Researcher: A tyrosine on one of the target's strands marks this site, which also takes in a helix and nearby loops. The target is a PilN domain-containing protein from Metabacillus, possibly just one domain of it, and the design is a 71-residue helical minibinder.

Target: MQWSEEYPVDFVPLLNELTKQLPEKGYFYQMDYLDSSSLELIVQFESSSETAYYLKRLKESNLLEEVKLLTVETVPIDVAKEDSVPRYLAGYKLLIDRAALKAFGEEDSEE

Starting binder: QSEREANANQKRAMREGPEELYRAFRRARSEAEARRAIERVAEEFGLERSEELYKIFVRNLLNIFRALYLQ

Modelled complex:
């Protein structure tokens, strides 16, 4: 299929921001674009307080127009593992500010 | 111990891999080409040491490719 003349979104700064805010022991379990401006994340944390902290940090980002924490589930402890600890899967819905993403990659005189 | 190492590898791949993937995605003519680039990055950062994280990384980045470059 013929390809769009311009790349639609530079996702590098978005992924950098999401990763920067991730705590040391957190990791991305699922990342899905729901449409051109909506991203769903499922992130694993080792504490429930981290789910709220991540939400707060994402809400402070200029790259995201809206952030919602939709779900938090406790991952069952794997009794076969010696150091198994309770874990949490938190689902977030992100509305991406596409104009801010494009502006983020451009040089600012103030920078 | 191994899980901590695998988590650290994912963070490195997500921090350092996207610039390479961004360029590869712009040049890819098919999903198969994009997948190969994603798999190369995953192996470069050692994600194949965890089958779960390898599959998650590949799936996540393919979803981004489909959403942004095939639509």
């Amino acid at each position: 299929m013929q390809w769009s003349e311009e790349y639609p979104v530079d996702f590098v700064p978005l992924l950098n921001e999401l990763t920067k805010q991730l705590p040391e022991k957190g990791y991305f379990y699922q990342m899905d674009y729901l449409d051109s401006s909506s991203l769903e994340l499922i992130v694993q944390f080792e504490s429930s307080s981290e789910t709220a902290y991540y939400l707060k940090r994402l809400k402070e980002s200029n790259l995201l127009e809206e952030v919602k924490l939709l779900t938090v589930e406790t991952v069952p402890i794997d009794v076969a593992k010696e150091d198994s600890v309770p874990r949490y899967l938190a689902g977030y819905k992100l509305l991406i500010d596409r104009a801010a993403l494009k502006a983020f990659g451009e040089e600012d005189s103030e920078e | 111990q191994s899980e901590r190492e695998a988590n650290a590898n994912q963070k490195r791949a997500m921090r350092e891999g996207p610039e390479e993937l961004y360029r590869a995605f712009r040049r890819a003519r098919s999903e198969a080409e994009a997948r190969r680039a994603i798999e190369r990055v995953a192996e470069e950062f050692g994600l194949e040491r965890s089958e779960e994280l390898y599959k998650i990384f590949v799936r996540n980045l393919l979803n981004i490719f489909r959403a942004l470059y095939l639509q």

Modeller: All structures and outcomes here come from a prediction model, so real binding may differ. Each round is compared with the parent, the best design up to that point.

Researcher: What does Q10Y do in the binder's first helix?

Modeller: Predicted binding is stronger, and this becomes the parent. Like the glutamine, Tyr10 lies against target Tyr27 and hydrogen-bonds to the backbone of target Phe28. Its ring probably offers Tyr27 a broader surface. Binder Ile56 also gains contact with Tyr27.

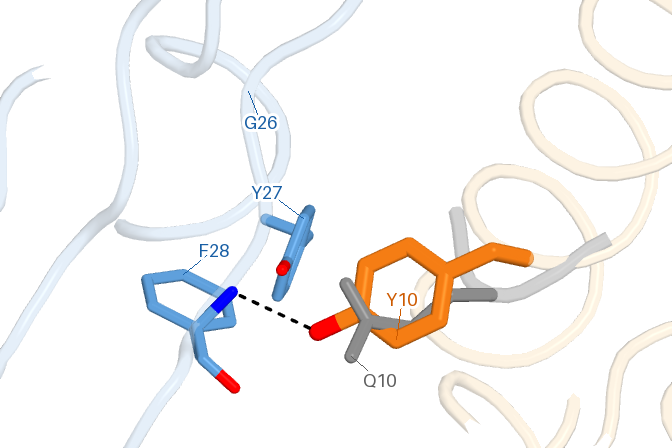
Q10Y beside target Tyr27 and Phe28, with the old side chain gray, the new one orange and target residues blue. The close-ups each come from a single predicted structure, whose polar contacts are dashed; only those that persist from model to model count as bonds in the text.

Researcher: And N7F in the first helix, with F65Y in the third?

Modeller: The pair ranks higher and is kept. Asn7 only grazes the target, whereas Phe7 rests on its Lys25 and Tyr27. Position 65 has no lasting contact either way, so the added packing is the likelier cause, though the substitutions are not separated.

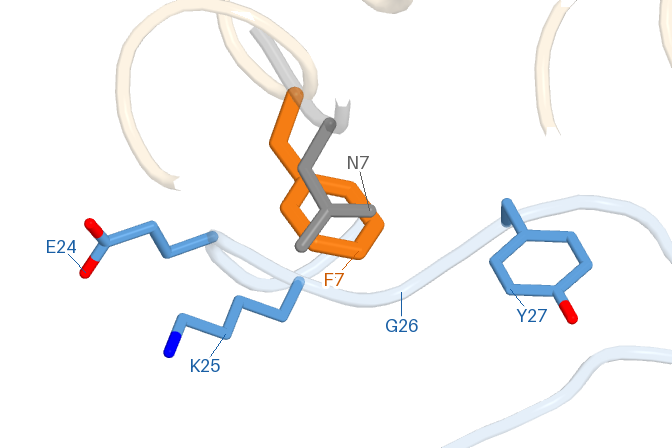
N7F with target Glu24, Lys25 and Tyr27.

Researcher: What about K11S in the first helix and A67R in the third?

Modeller: That is inferior by the score. Lys11 hydrogen-bonds to the backbone of target Leu22, and the short serine loses that bond. Arg67 gains a salt bridge to target Asp32 and a bond to the Tyr33 backbone, but these apparently do not compensate.

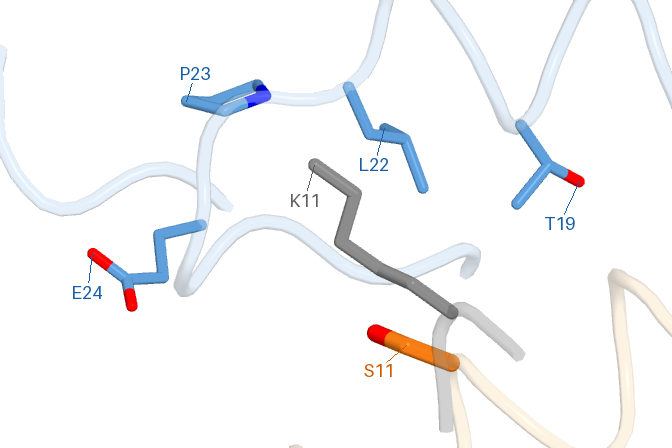
K11S with target Thr19, Leu22 and Glu24.

Researcher: How does Y22F, later in the first helix, fare?

Modeller: It ranks level with the parent, which stays. Both rings cover target Phe11 and Val12, and phenylalanine also reaches Leu15. The hydroxyl seems dispensable.

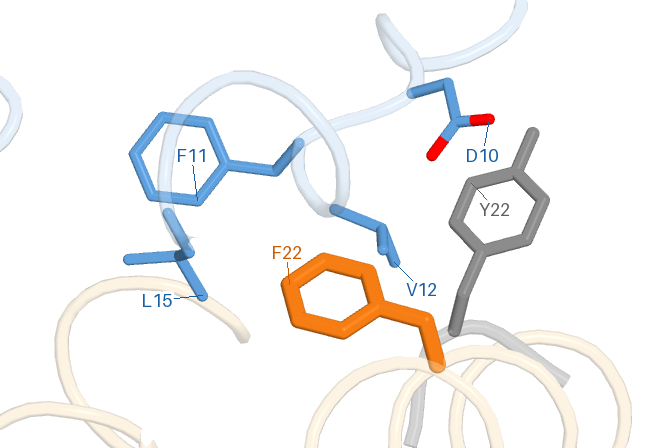
Y22F with target Phe11, Val12 and Leu15.

Researcher: Take E3D and L68Y, at opposite ends of the binder.

Modeller: Predicted binding is essentially unchanged, so neither is kept. Asp3 preserves the salt bridge to target Lys25 and avoids the like charge of target Glu46. Tyr68 keeps the leucine's contact with target Phe11 but trades Tyr33 for Trp3, Ser4 and Pro8, with no net benefit.

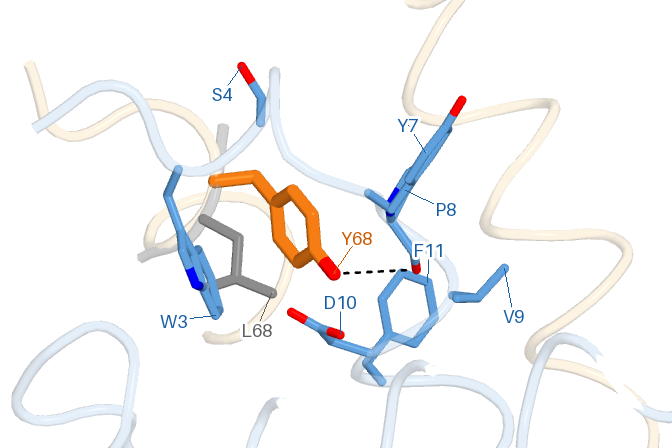
L68Y with target Trp3, Ser4, Pro8 and Phe11.

Researcher: What happens with Y10W, plus I56L in the third helix?

Modeller: Predicted binding is much weaker. Trp10 touches target Leu22, Tyr27 and Phe28 but loses the tyrosine's bond to the Phe28 backbone. Leu56 meets target Tyr27 and Tyr29 just as isoleucine does. The bulky indole and lost bond are therefore the likelier culprits, although binder Glu52 also loses its bond to Tyr27.

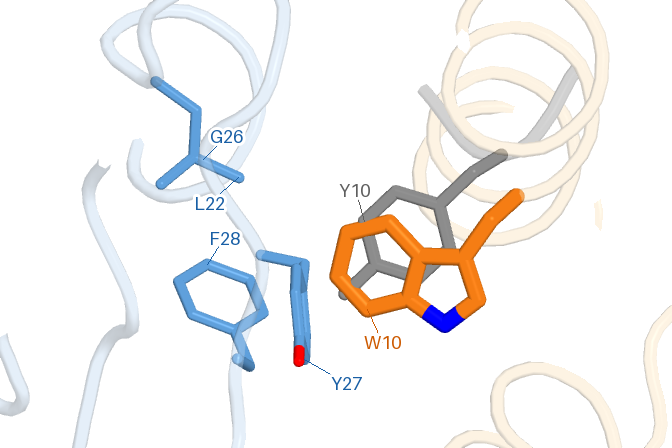
Y10W with target Leu22, Tyr27 and Phe28.

Researcher: And M14D in the first helix with L61K in the third?

Modeller: The design ranks far lower, and the model cannot place it reliably on the target. In the parent, Met14 nestles against target Leu15, Thr19 and Phe28, while Leu61 skims Phe11 and Leu15. Burying charges on this largely nonpolar surface would plausibly be costly.

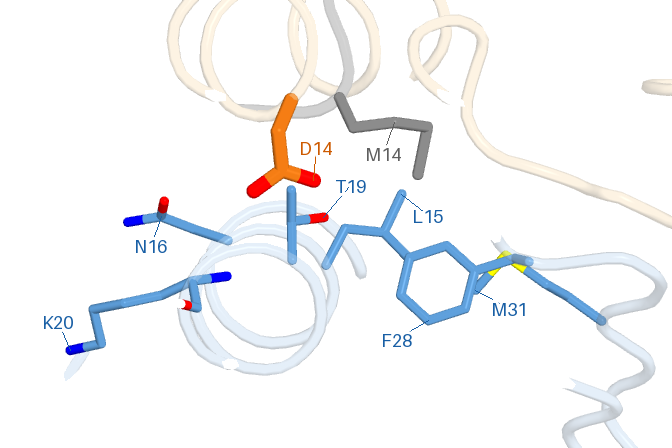
M14D laid onto the parent's pose, near target Leu15, Thr19 and Phe28.

Researcher: What does F7W do on its own?

Modeller: It is inferior by the score. Tryptophan lies on target Lys25 and Tyr27, as phenylalanine does, but binder Glu3 loses its salt bridge to Lys25 and binder Met14 leaves target Leu15. The larger ring may shift the helix.

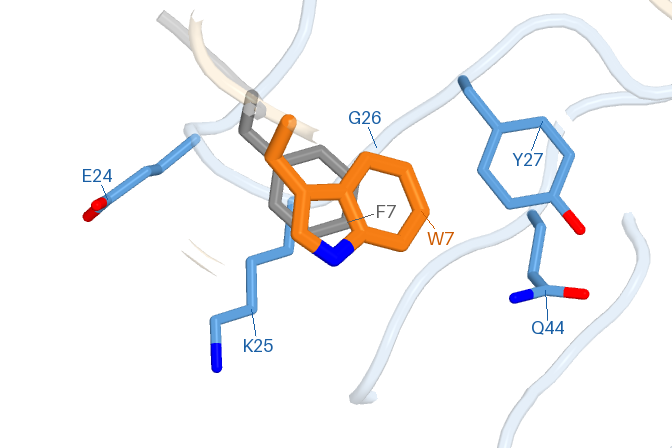
F7W with target Lys25 and Tyr27.

Researcher: How about R15M in the first helix together with L61F?

Modeller: Stronger binding is predicted, and both carry forward. Arg15 touches target Thr19, while Met15 extends along Asn16, Thr19 and Lys20. Phe61 settles on target Leu15, which the leucine only skims. Uncharged packing along the target's helix may explain the gain, but neither substitution can take sole credit.

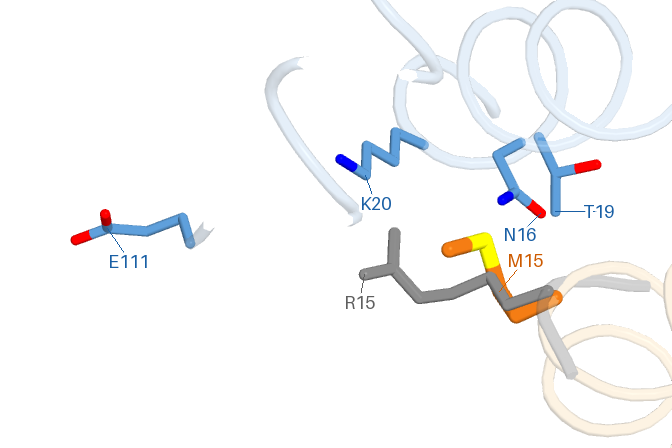
R15M with target Asn16, Thr19 and Lys20.

Researcher: What follows from K11N and L68V?

Modeller: They rank lower. Asn11 bonds to the backbone of target Glu24, giving up the lysine's hold on Thr19 and Leu22. Val68 touches target Pro8 instead of Val9 and Tyr33. Both side chains are shorter, and lost reach at either could matter.

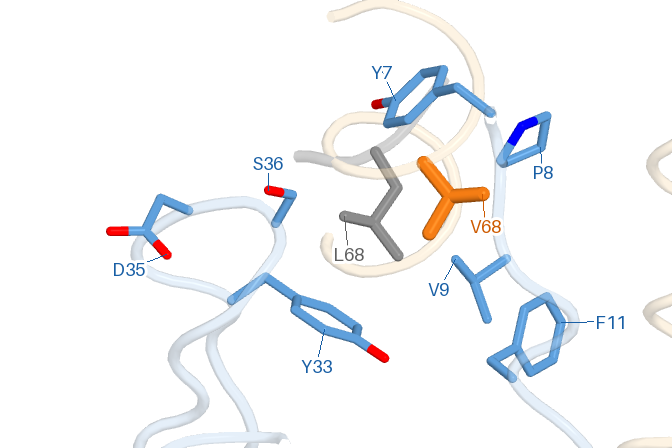
L68V with target Pro8, Val9 and Tyr33.

Researcher: And K11D with M14Q, a helical turn apart?

Modeller: This pair is greatly inferior by the score. Asp11 keeps no stable contact, and the binder's Glu3 and Arg4 lose their salt bridges. Gln14 bonds to the backbone of target Phe28 but leaves Thr19. A short acid and a polar amide seem poor replacements for the long side chains lying on that threonine.

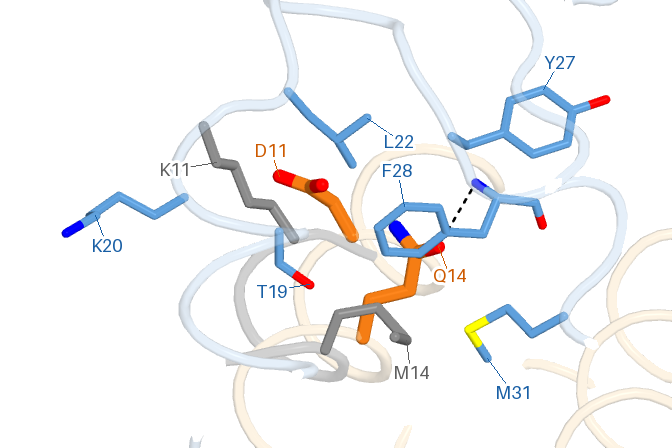
M14Q and K11D with target Thr19, Leu22 and Phe28.

Researcher: What about E44R in the second helix, with I56A?

Modeller: The result ranks higher and becomes the parent. Neither residue at 44 engages the target. Ala56 keeps contact with target Tyr27 and drops Tyr29, while binder Glu52 now packs against Tyr27 and binder Phe61 reaches target Phe11. A smaller residue may let the third helix seat better, though the charge reversal could also contribute.

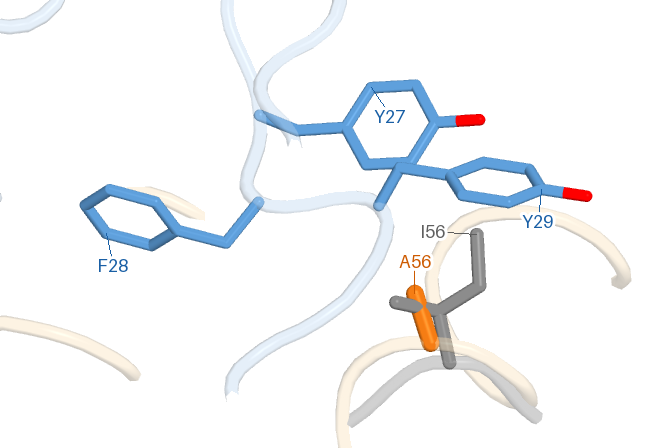
I56A with target Tyr27 and Tyr29.

Researcher: Does F45Y, also in the second helix, change anything?

Modeller: The two designs are comparable by the score, and the parent stands. Neither ring makes a lasting contact with the target.

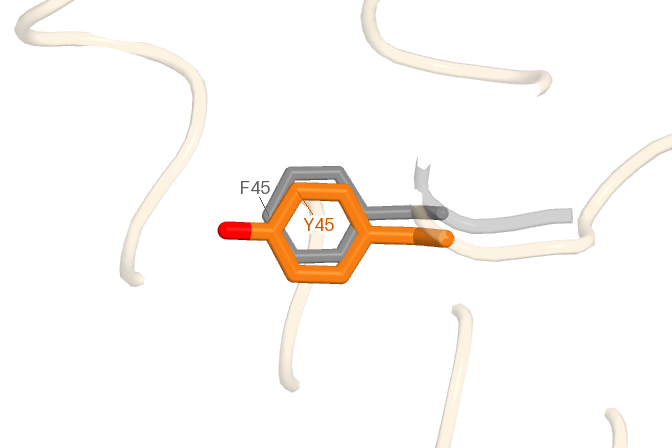
F45Y, with no target residue near enough to be drawn.

Researcher: What does Y22E do?

Modeller: The ranking hardly moves, so tyrosine stays. Glutamate loses contact with target Asp10 but still lies against Phe11 and Val12, presumably through the carbons of its side chain. A ring appears unnecessary here.

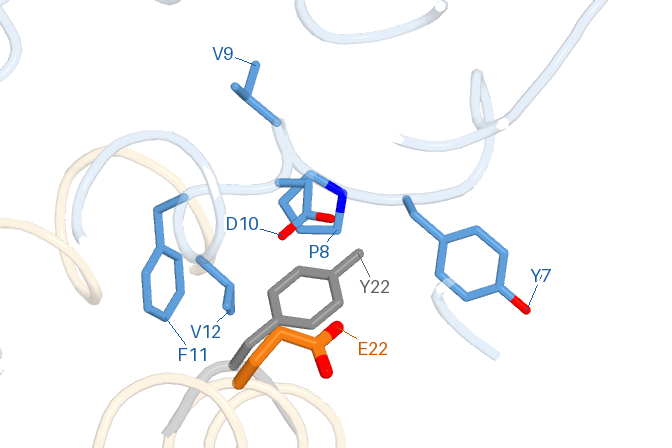
Y22E with target Asp10, Phe11 and Val12.

Researcher: And E52Y with N60E, both in the third helix?

Modeller: Predicted binding is weaker. Tyr52 touches target Tyr27 without the glutamate's hydrogen bond. Asn60 bonds to the backbone of both target Phe28 and Met31, whereas Glu60 keeps only the Met31 bond. An amide can donate as well as accept hydrogen bonds, which a charged carboxylate cannot, so it probably suits this strand better.

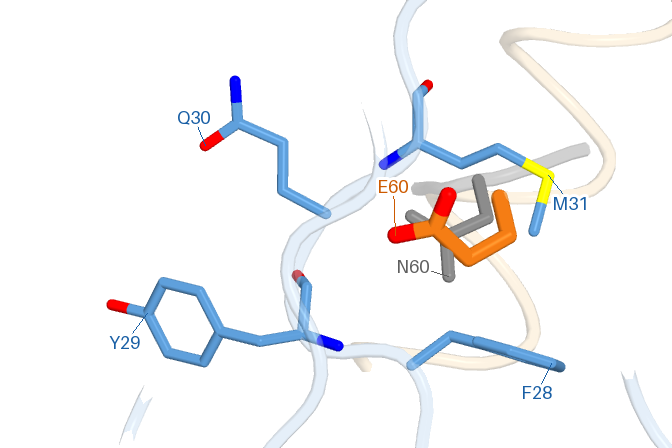
N60E with target Phe28, Gln30 and Met31.

Researcher: How does M14F fare alone?

Modeller: It ranks lower. Phenylalanine keeps the methionine's contacts with target Thr19 and Phe28 and adds Leu15 and Met31, so the contacts do not explain the loss. Perhaps a flexible chain fits better than a rigid ring.

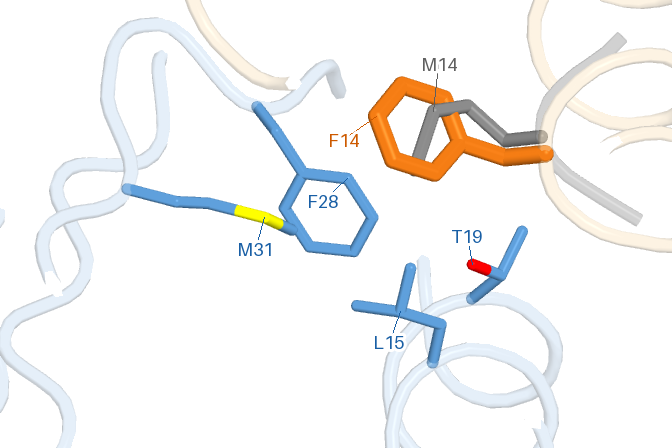
M14F with target Leu15, Thr19, Phe28 and Met31.

Researcher: What about Y22R, with F57Y in the third helix?

Modeller: Predicted binding stays about the same, and neither is adopted. Arg22 retains the tyrosine's packing and adds a salt bridge to target Asp10, without evident benefit. Position 57 has no stable target contact before or after.

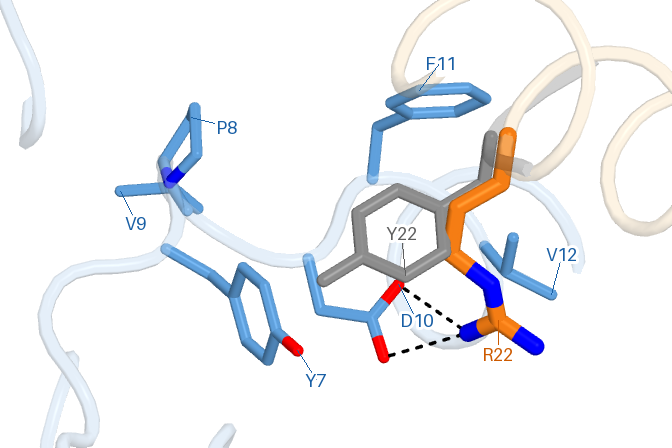
Y22R with target Asp10, Phe11 and Val12.

Researcher: And E52Q with Y69D, near the binder's C-terminus?

Modeller: The pair ranks alongside the parent, which is retained. Gln52 rests on target Tyr27 but loses the hydrogen bond. Asp69 gives up the tyrosine's contacts with target Pro8, Val9 and Phe11. Those interactions may matter little, or a new salt bridge from binder Glu3 to target Arg87 may help offset them.

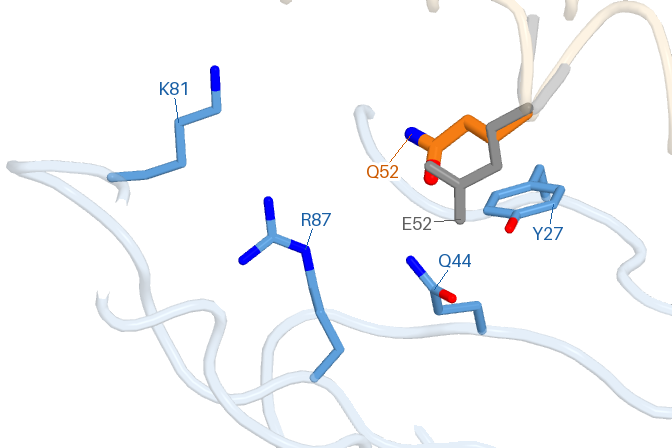
E52Q with target Tyr27, Gln44 and Arg87.

Researcher: What do the third-helix neighbours R59Y and N60Q do?

Modeller: They are inferior by the score. Tyr59 loses the arginine's bond to the backbone of target Tyr29 and only brushes Gln30. Gln60 touches target Phe28 and Met31 but makes neither of the asparagine's backbone bonds. Losing these links to the strand is the likely cost.

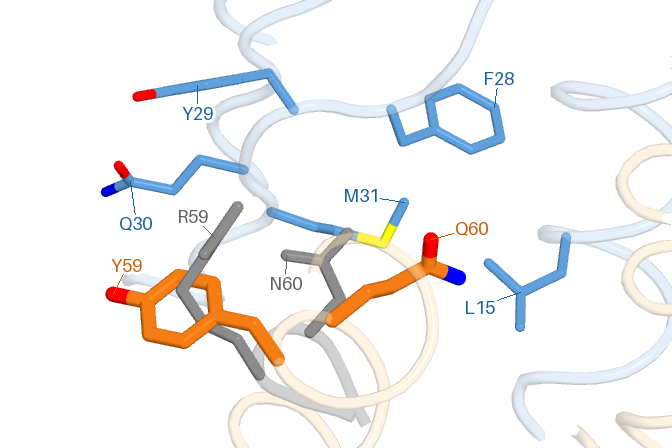
N60Q and R59Y with target Phe28, Tyr29, Gln30 and Met31.

Researcher: Which design is best overall?

Modeller: The one carrying N7F, Q10Y, R15M, E44R, I56A, L61F and F65Y. It ranks far higher than the start, and its interface is predicted with confidence.

Final binder: QSEREAFANYKRAMMEGPEELYRAFRRARSEAEARRAIERVAERFGLERSEELYKAFVRNFLNIYRALYLQ

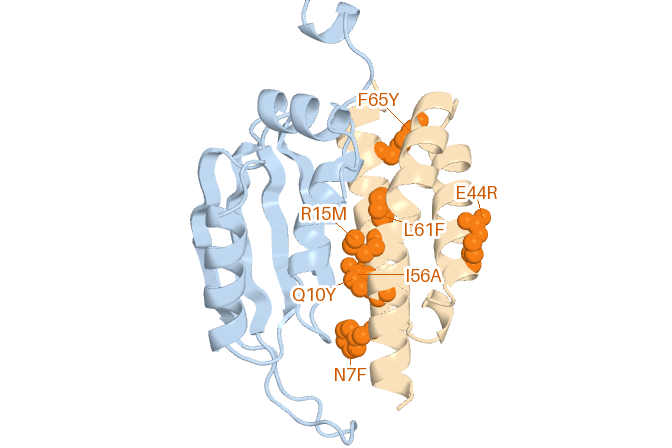
The final complex, with the target pale blue, the binder pale orange and side chains that differ from the start as orange spheres.

Researcher: So what does this target want from a binder?

Modeller: The predictions favor surrounding target Tyr27 with binder Phe7, Tyr10 and a small residue at 56, while avoiding tryptophan at 7 and probably at 10. Along the target's helix they favor long, flexible side chains at binder positions 11, 14 and 15, namely lysine and the methionines, with Phe61 against target Phe11 and Leu15. Designs that shorten Lys11, put a polar residue or ring at 14, or put a charge at 61 all rank lower. The target's backbone from Phe28 to Met31 is best met by hydrogen bonds from binder Tyr10, Arg59 and Asn60.

Binder position 22 tolerates aromatic and charged residues alike, and an extra salt bridge or contact does not by itself improve predicted binding. Since many substitutions come in pairs, the clearest individual preferences are tyrosine over glutamine at 10, phenylalanine over tryptophan at 7, and methionine over phenylalanine at 14.